Minibinder replacements against a SUF system NifU family protein

The target is a bacterial SUF system NifU family Fe-S cluster assembly protein.

Target sequence: MSSDEARRLYQSLILEHGRAPHNYHKLEDATHTLEGNNPLCGDRYVLQLRIQDDHIEDAAFEGHGCAISMASASMMTDLIKSLSCEQAQTLFAQFQRITQGEPVLSESLPEELKAFSGLAEYPARIKCANLIWYTLQATLTQQNEPVSTE

Starting binder: NDEELIELLIEELEEMAQGENEGKRTPRQLRMDIEFIVDVFHDIPDRVSKESVERFREAASKLLELAERYQ

This is the structural model for those sequences.
Amino acid sequence: MSSDEARRLYQSLILEHGRAPHNYHKLEDATHTLEGNNPLCGDRYVLQLRIQDDHIEDAAFEGHGCAISMASASMMTDLIKSLSCEQAQTLFAQFQRITQGEPVLSESLPEELKAFSGLAEYPARIKCANLIWYTLQATLTQQNEPVSTE
Amino acid sequence: NDEELIELLIEELEEMAQGENEGKRTPRQLRMDIEFIVDVFHDIPDRVSKESVERFREAASKLLELAERYQ
Repeated sequence: MSSDEARRLYQSLILEHGRAPHNYHKLEDATHTLEGNNPLCGDRYVLQLRIQDDHIEDAAFEGHGCAISMASASMMTDLIKSLSCEQAQTLFAQFQRITQGEPVLSESLPEELKAFSGLAEYPARIKCANLIWYTLQATLTQQNEPVSTE
Repeated sequence: NDEELIELLIEELEEMAQGENEGKRTPRQLRMDIEFIVDVFHDIPDRVSKESVERFREAASKLLELAERYQ
């Protein structure tokens, strides 16, 4: 599969996750809850985590946003389950590099997150993709106030 | 493959055009989604049928007009 074919396949994943997001529900036994928003476009999500012994046992989210932010939240909540909080923060650091157009070792990045590698020229799309990850970071550092990209 | 991607793009546009957007998106969110779909379409090779291209173009244009009304 060529890199162009792989990129187009990843773009279809964004569309599918945007339409039918995974983990899109209230988490009944959440230990951590935090809201993030992007006031420029109106994206707004509540992230809920169940964290025990420094590991993310479950994750879910609710809210509204553009397809890119919804797909990012869907994929992130799938990927962070069973990770330690440190591993999740490391994953976010790699995601940030991808959305900014910086190189990342492909072996260290989950395949589906490569779908966001084309956003570097689109600042608004970068903010959409990163919103839920900024919310995650704030949740893991025990911030209590809603997160804003602005 | 490319054919599956174009069908997904067309399905998304047709769903939006049929009025399934009940005000759940802000006008800026709708514009961002349409522009993303159009950008993905432009990366697809020219082997897609002329009929599909025309359907895609018409649906995208109509949705962009709708998005401008909600600015």

All structures and binding changes here are computed predictions for each variant, not measurements.

Round 1. The starting binder, our initial working design, receives L5→M, E15→D and D43→L. The predicted outcome for binding is a large decline. Binder L5 lies against target R8 and S12, while E15 and D43 form salt bridges with target R19 and R7. Shortening one acid and removing the other may disrupt those pairs, but the variant has no reliable placement to check.

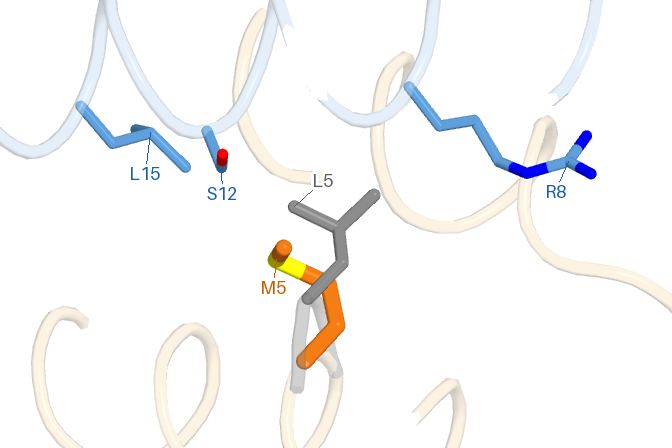
L5→M overlaid on the earlier pose near target R8, S12 and L15, with the old side chain gray, the new one orange and target residues blue. These views use one predicted model apiece and draw its polar contacts as dashes; the text follows the consensus of the predictions, so the two can differ.

Round 2. When L5→H, L9→Q and E11→Q are applied, predicted contact with the target weakens sharply, leaving no dependable pose. All sit in binder helix 1, where L9 touches target L15 and E11 pairs with target R19. Polar side chains may be poor substitutes for the leucines, though the lost charge could also matter.

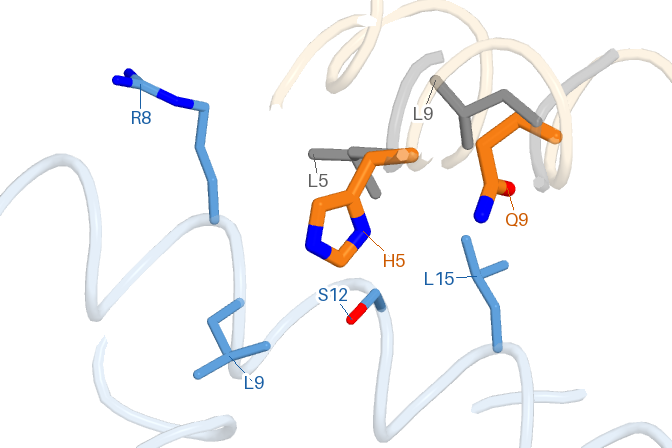
L5→H and L9→Q overlaid on the earlier pose, with target R8, L9, S12 and L15.

Round 3. Against the working design, M32→A, V40→I and D43→E are predicted to bind far worse, and the docking becomes uncertain. In binder helix 2, M32 reaches target C41, A124, R125 and C128, and V40 meets target Q11. Alanine cannot span methionine's site, which makes it a plausible but unisolated cause.

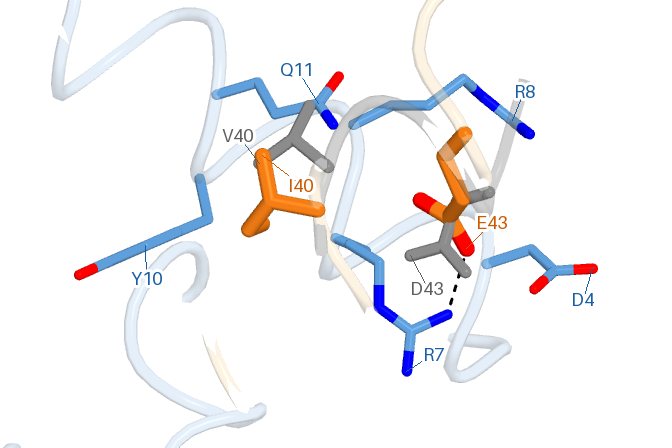
D43→E and V40→I, with target D4, R7, R8, Y10 and Q11.

Round 4. A single change is made, F36→E. Computed binding falls steeply, and no trustworthy complex emerges. The binder's ring rests against target I14, L15, I68 and R125. Glutamate could in principle pair with the arginine, but burying a charge among the hydrophobic side chains probably costs much more.

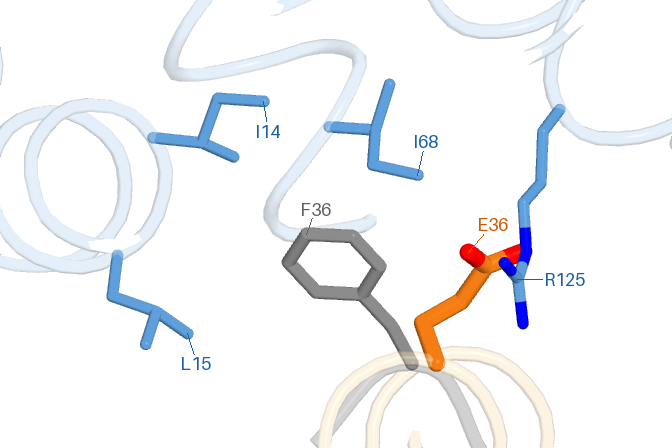
F36→E overlaid on the earlier pose, with target I14, L15, I68 and R125.

Round 5. With L5→I, L9→K and M32→I, binding is expected to weaken greatly, and the binder's position is unresolved. Lysine puts a charge where L9 meets target L15, and isoleucine is shorter and more branched than the methionine beside target C128. Either could be at fault, as could the change next to target R8.

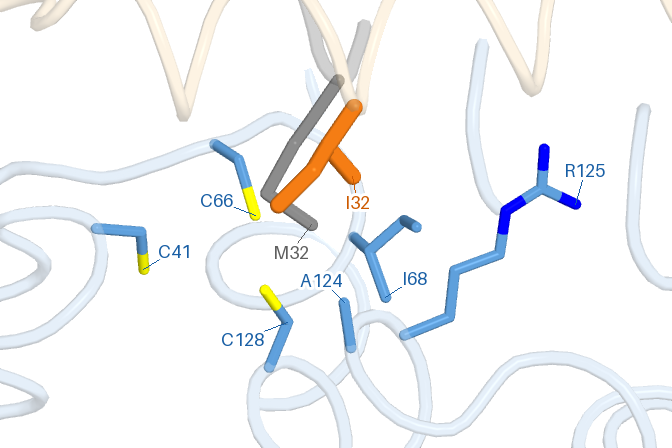
M32→I, with target C41, C66, I68, A124, R125 and C128.

Round 6. F36→L alone registers as far worse in predicted binding, without a credible pose. Leucine keeps the position nonpolar, so hydrophobicity appears insufficient. Together with round 4, this suggests that the patch around target I14, L15 and I68 needs a broad aromatic ring.

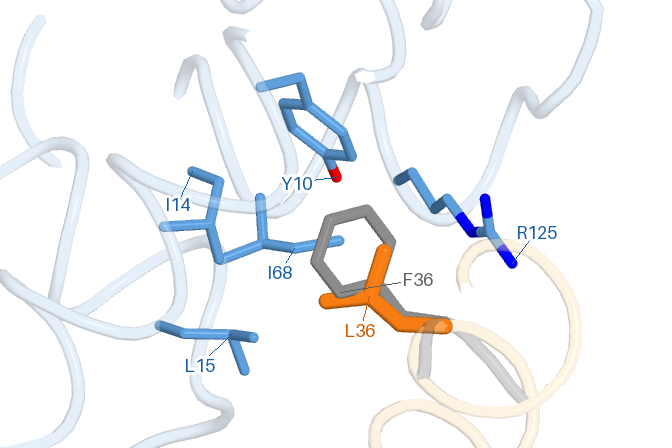
F36→L, with target Y10, I14, L15, I68 and R125.

Round 7. The binder takes E12→I, D33→W and D39→N. The modelled outcome is a large decline, with the placement in doubt. The acids at binder 12 and 39 pair with target R19 and R125, while D33 sits against target C66 and A67 and hydrogen-bonds to the A67 backbone. Both salt bridges become impossible, and tryptophan may crowd that close approach.

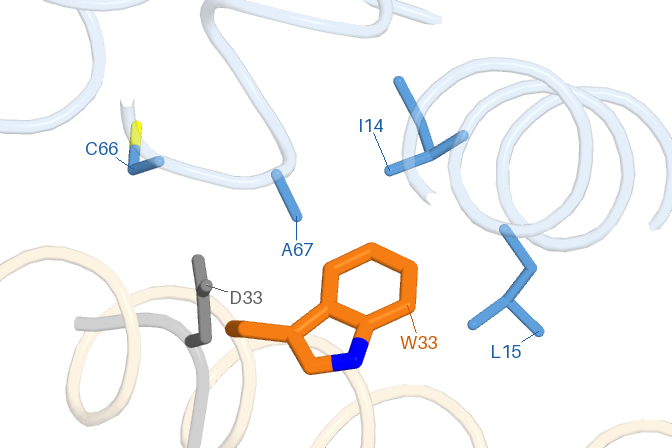
D33→W, with target I14, L15, C66 and A67.

Round 8. When D33→S is applied alone, predicted binding weakens drastically and the model cannot settle on a complex. Serine can still hydrogen-bond, but it is shorter and neutral. Aspartate's reach and charge may better suit the backbone at target A67, where a helix begins and can offer free NH groups.

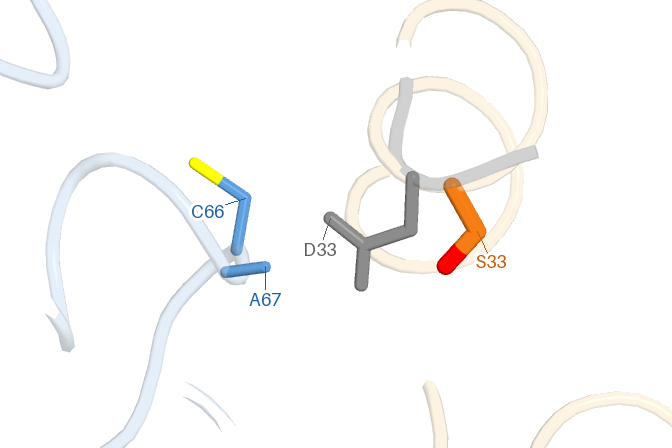
D33→S overlaid on the earlier pose, with target C66 and A67.

Round 9. R28→W, D33→S and D43→E compare far worse with the working design in predicted binding, again with no reliable docking. Binder R28 lies along target L40 and C41. Since D33→S has a similar effect alone, this says little about the tryptophan or glutamate.

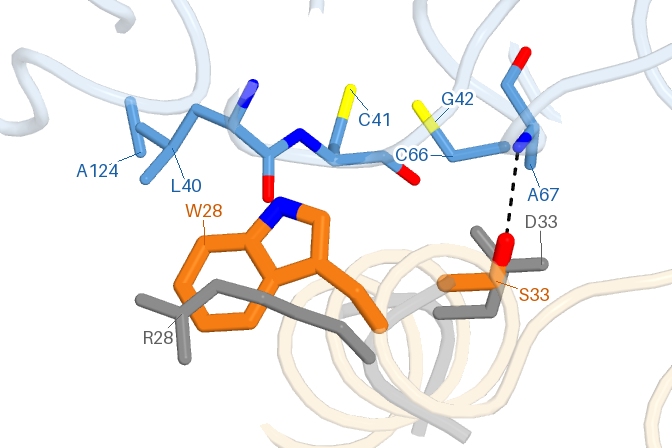
R28→W and D33→S, with target L40, C41, G42, C66, A67 and A124.

Round 10. The replacements are E11→R, R28→K and Q29→N. The predicted outcome for binding is a large improvement, and all are carried forward. Binder K28 trades arginine's contact with target L40 for one with G42 and a hydrogen bond to the P39 backbone. N29 keeps glutamine's bonds to target D43 and the C41 and G42 backbone, and adds one to the G65 backbone. Binder K24 also settles against target P21 and Y24 and bonds backbone to backbone with G65, while binder T26 loses its bond to C41. Shorter polar side chains may seat the binder more closely on these loops. R11 exchanges a salt bridge for a like charge beside target R19, so it may simply be tolerated.

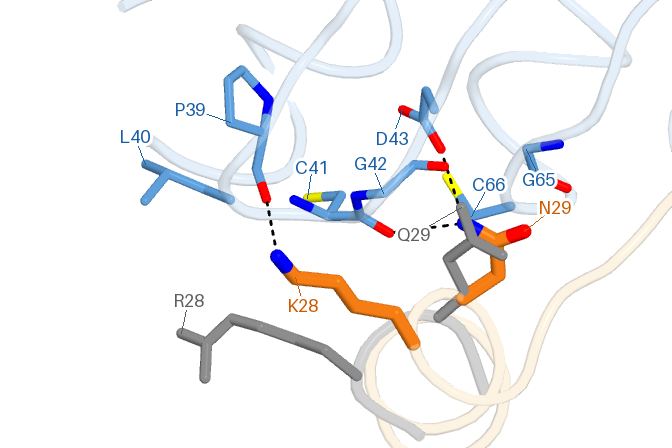
Q29→N and R28→K, with target P39, L40, C41, G42, D43, G65 and C66.

Round 11. When E12→V, F36→Y and D43→E are applied, contact with the target is predicted to strengthen, and this becomes the working design. Binder Y36 keeps the ring against target I14, L15 and I68 and regains the R125 contact lost in round 10. E43 preserves aspartate's salt bridge to target R7 and hydrogen bond to Q11. V12 only grazes target R19, where glutamate rested, and binder L8 gains target L15. Fuller aromatic coverage may help, but no replacement is isolated.

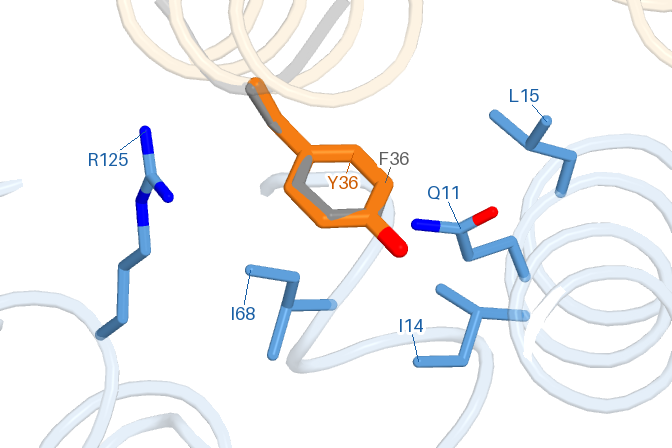
F36→Y, with target Q11, I14, L15, I68 and R125.

Round 12. L9→F, K24→P and P45→M give far worse predicted binding. Binder F9 still meets target L15, and position 45 has no lasting contact either way. P24 touches target H64 but gives up lysine's contacts with target Y24 and M70 and its backbone bond with G65. Binder R25 also loses its hold on target G18 and C66. Proline, rigid and lacking a backbone NH, probably distorts this binder loop.

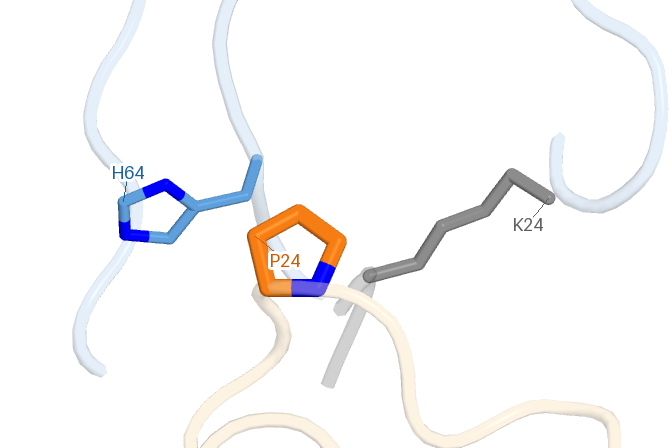
K24→P beside target H64, with the old binder overlaid on the new pose.

Round 13. One change is made in helix 1, M16→E. The computed outcome for binding is an improvement, and we keep it. Neither side chain steadily touches the target, so direct contacts do not explain the gain. Elsewhere, binder V12 picks up target L15, K28 regains target G42, and M32 reaches target A124, suggesting an indirect adjustment of fit.

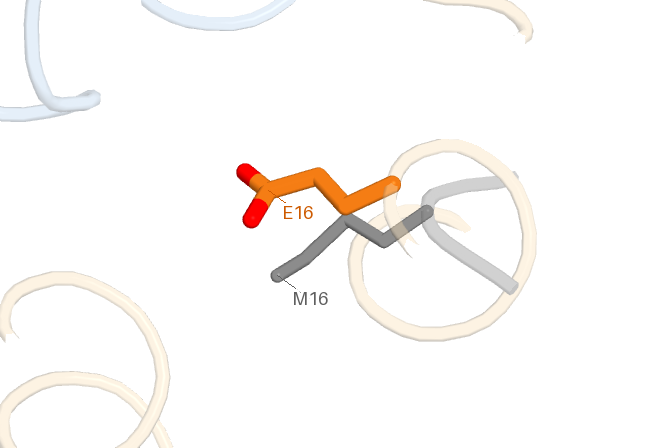
M16→E, with no target residue close enough to draw.

Round 14. With K28→L, N29→Q and E43→D, binding is expected to weaken, and the working design stands. Binder L28 touches target C41 but cannot make lysine's bond to the P39 backbone. Q29 retains the bond to target D43, but bonds to the G42 backbone in place of C41 and G65. Binder D43 keeps target R7 and Q11 and adds R8, so the losses along the target loops seem the likelier cause.

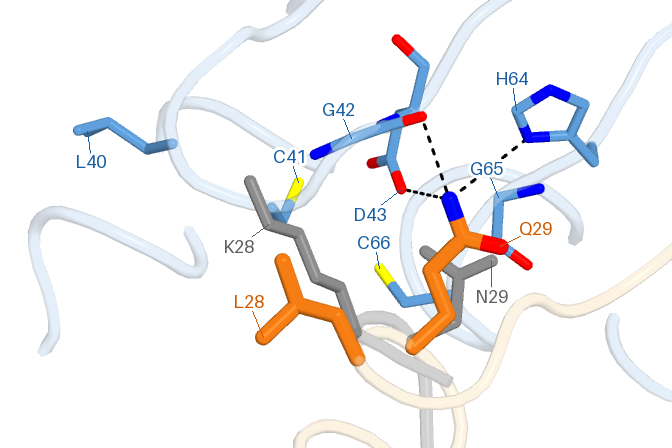
N29→Q and K28→L, with target L40, C41, G42, D43, H64, G65 and C66.

Round 15. E15→D, M32→V and D33→E come out far worse in predicted binding, with no dependable pose. The chemistry is conserved but the lengths change. Binder D15 may fall short of target R19, V32 may miss target A124 and C128, and E33 may overshoot the target A67 backbone. These possibilities cannot be separated.

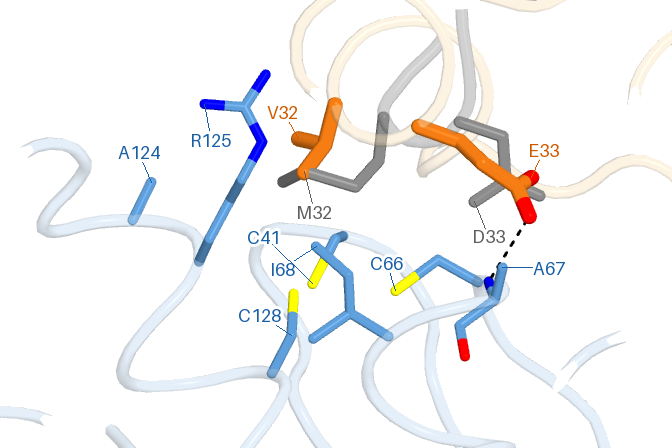
D33→E and M32→V, with target C41, C66, A67, I68, A124, R125 and C128.

Round 16. D33→S is now made in the current working design. The predicted outcome is a decline, milder than in round 8. Serine keeps the bond to the target A67 backbone but loses aspartate's packing against C66 and A67. Binder N29 also loses its bonds to target C41 and D43. Aspartate seems to support the neighboring contacts, with the cost of removing it depending on the rest of the binder.

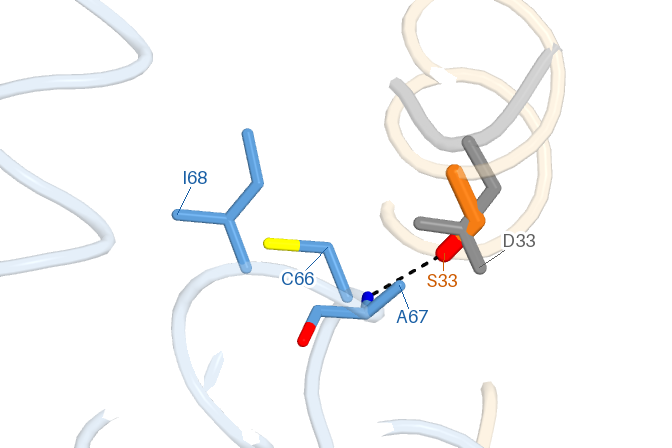
D33→S, with target C66, A67 and I68.

Round 17. When L8→Y, E15→L and R25→A are applied, modelled binding weakens sharply. Binder Y8 keeps target L15 but loses S12 and E16. Leucine at binder 15 touches target R19 without the salt bridge. A25 only brushes target H64 and G65, whereas arginine bonds to the G18 and G65 backbone and lies against C66 and A67. Each replacement sheds contacts, so all may contribute.

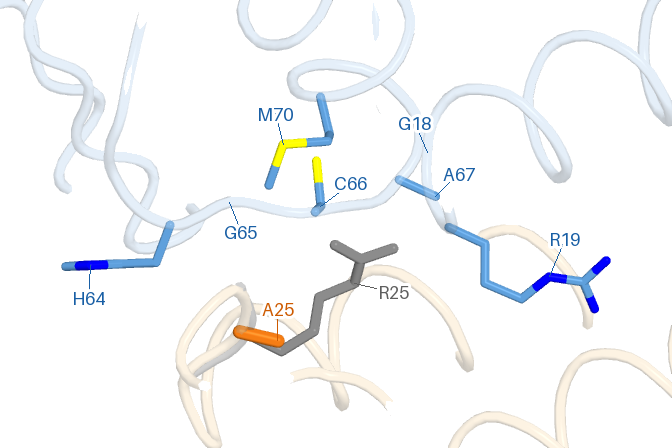
R25→A, with target G18, R19, H64, G65, C66, A67 and M70.

Round 18. E7→Q is about equivalent to the working design in predicted binding and is not kept. Neither residue at this helix 1 position holds a steady target contact, consistent with its charge mattering little.

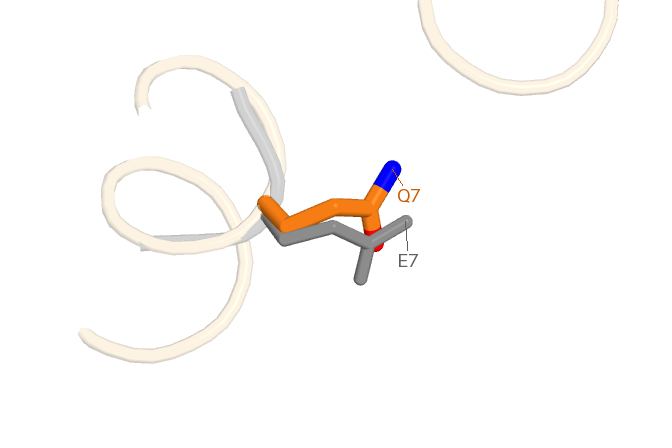
E7→Q, with no target residue close enough to draw.

Round 19. The binder receives K24→R, D33→S and P45→K. The predicted outcome for binding is essentially no change, and the working design stays. Binder R24 keeps lysine's contacts with target P21, Y24, M70 and G65 and adds a bond to the R19 backbone. S33 again keeps only the bond to target A67. K45 makes no lasting contact, though nearby binder R47 gains a salt bridge to target D4. These gains may offset the serine's cost.

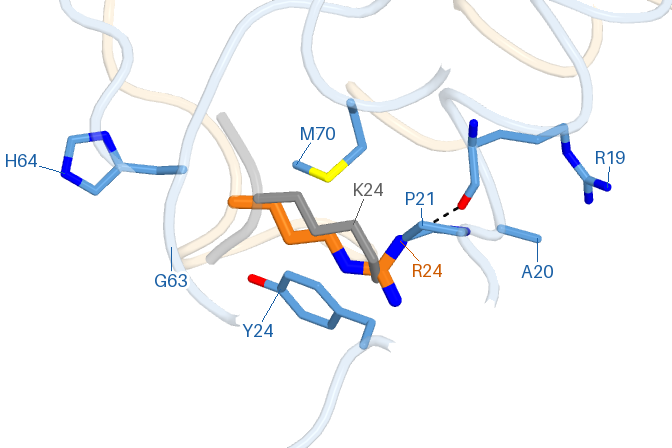
K24→R, with target R19, A20, P21, Y24, G63, H64 and M70.

The best design overall is that of round 13, carrying E11→R, E12→V, M16→E, R28→K, Q29→N, F36→Y and D43→E. It is predicted to bind far better than the starting binder, with a confidently modelled interface.

Final binder: NDEELIELLIRVLEEEAQGENEGKRTPKNLRMDIEYIVDVFHEIPDRVSKESVERFREAASKLLELAERYQ

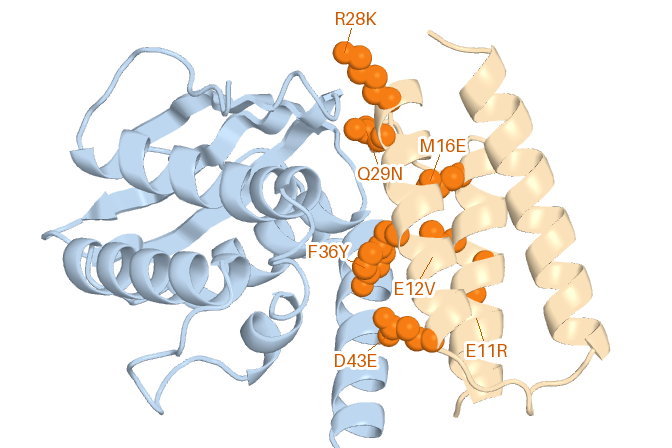
The whole final complex, with the target pale blue, the binder pale orange and side chains that differ from the start as orange spheres.

The predictions favor an aromatic ring at binder 36 against target I14, L15 and I68, and aspartate at binder 33 against target C66 and A67. These positions have the clearest evidence, from single replacements. Glutamate at binder 16 also helps on its own, apparently indirectly.

The remaining preferences rest on grouped replacements and modelled contacts. Along the target loops, they point to lysine at binder 28 and asparagine at 29 for backbone hydrogen bonds, lysine or arginine at 24 beside target Y24 and M70, and arginine at 25 reaching target G18 and G65. Methionine at binder 32 spans target C66, A124 and C128, and leucines at binder 5, 8 and 9 line the target helix from R8 to E16. Acids at binder 2, 15, 39 and 43 meet target R8, R19, R125 and R7, respectively, although those at binder 11 and 12 prove dispensable.

The predictions disfavor glutamate or leucine at binder 36 and serine at 33 without compensating changes. With less certainty, they also argue against proline at 24, a truncated side chain at 25, shorter residues at 15 or 32, and polar replacements for the helix 1 leucines.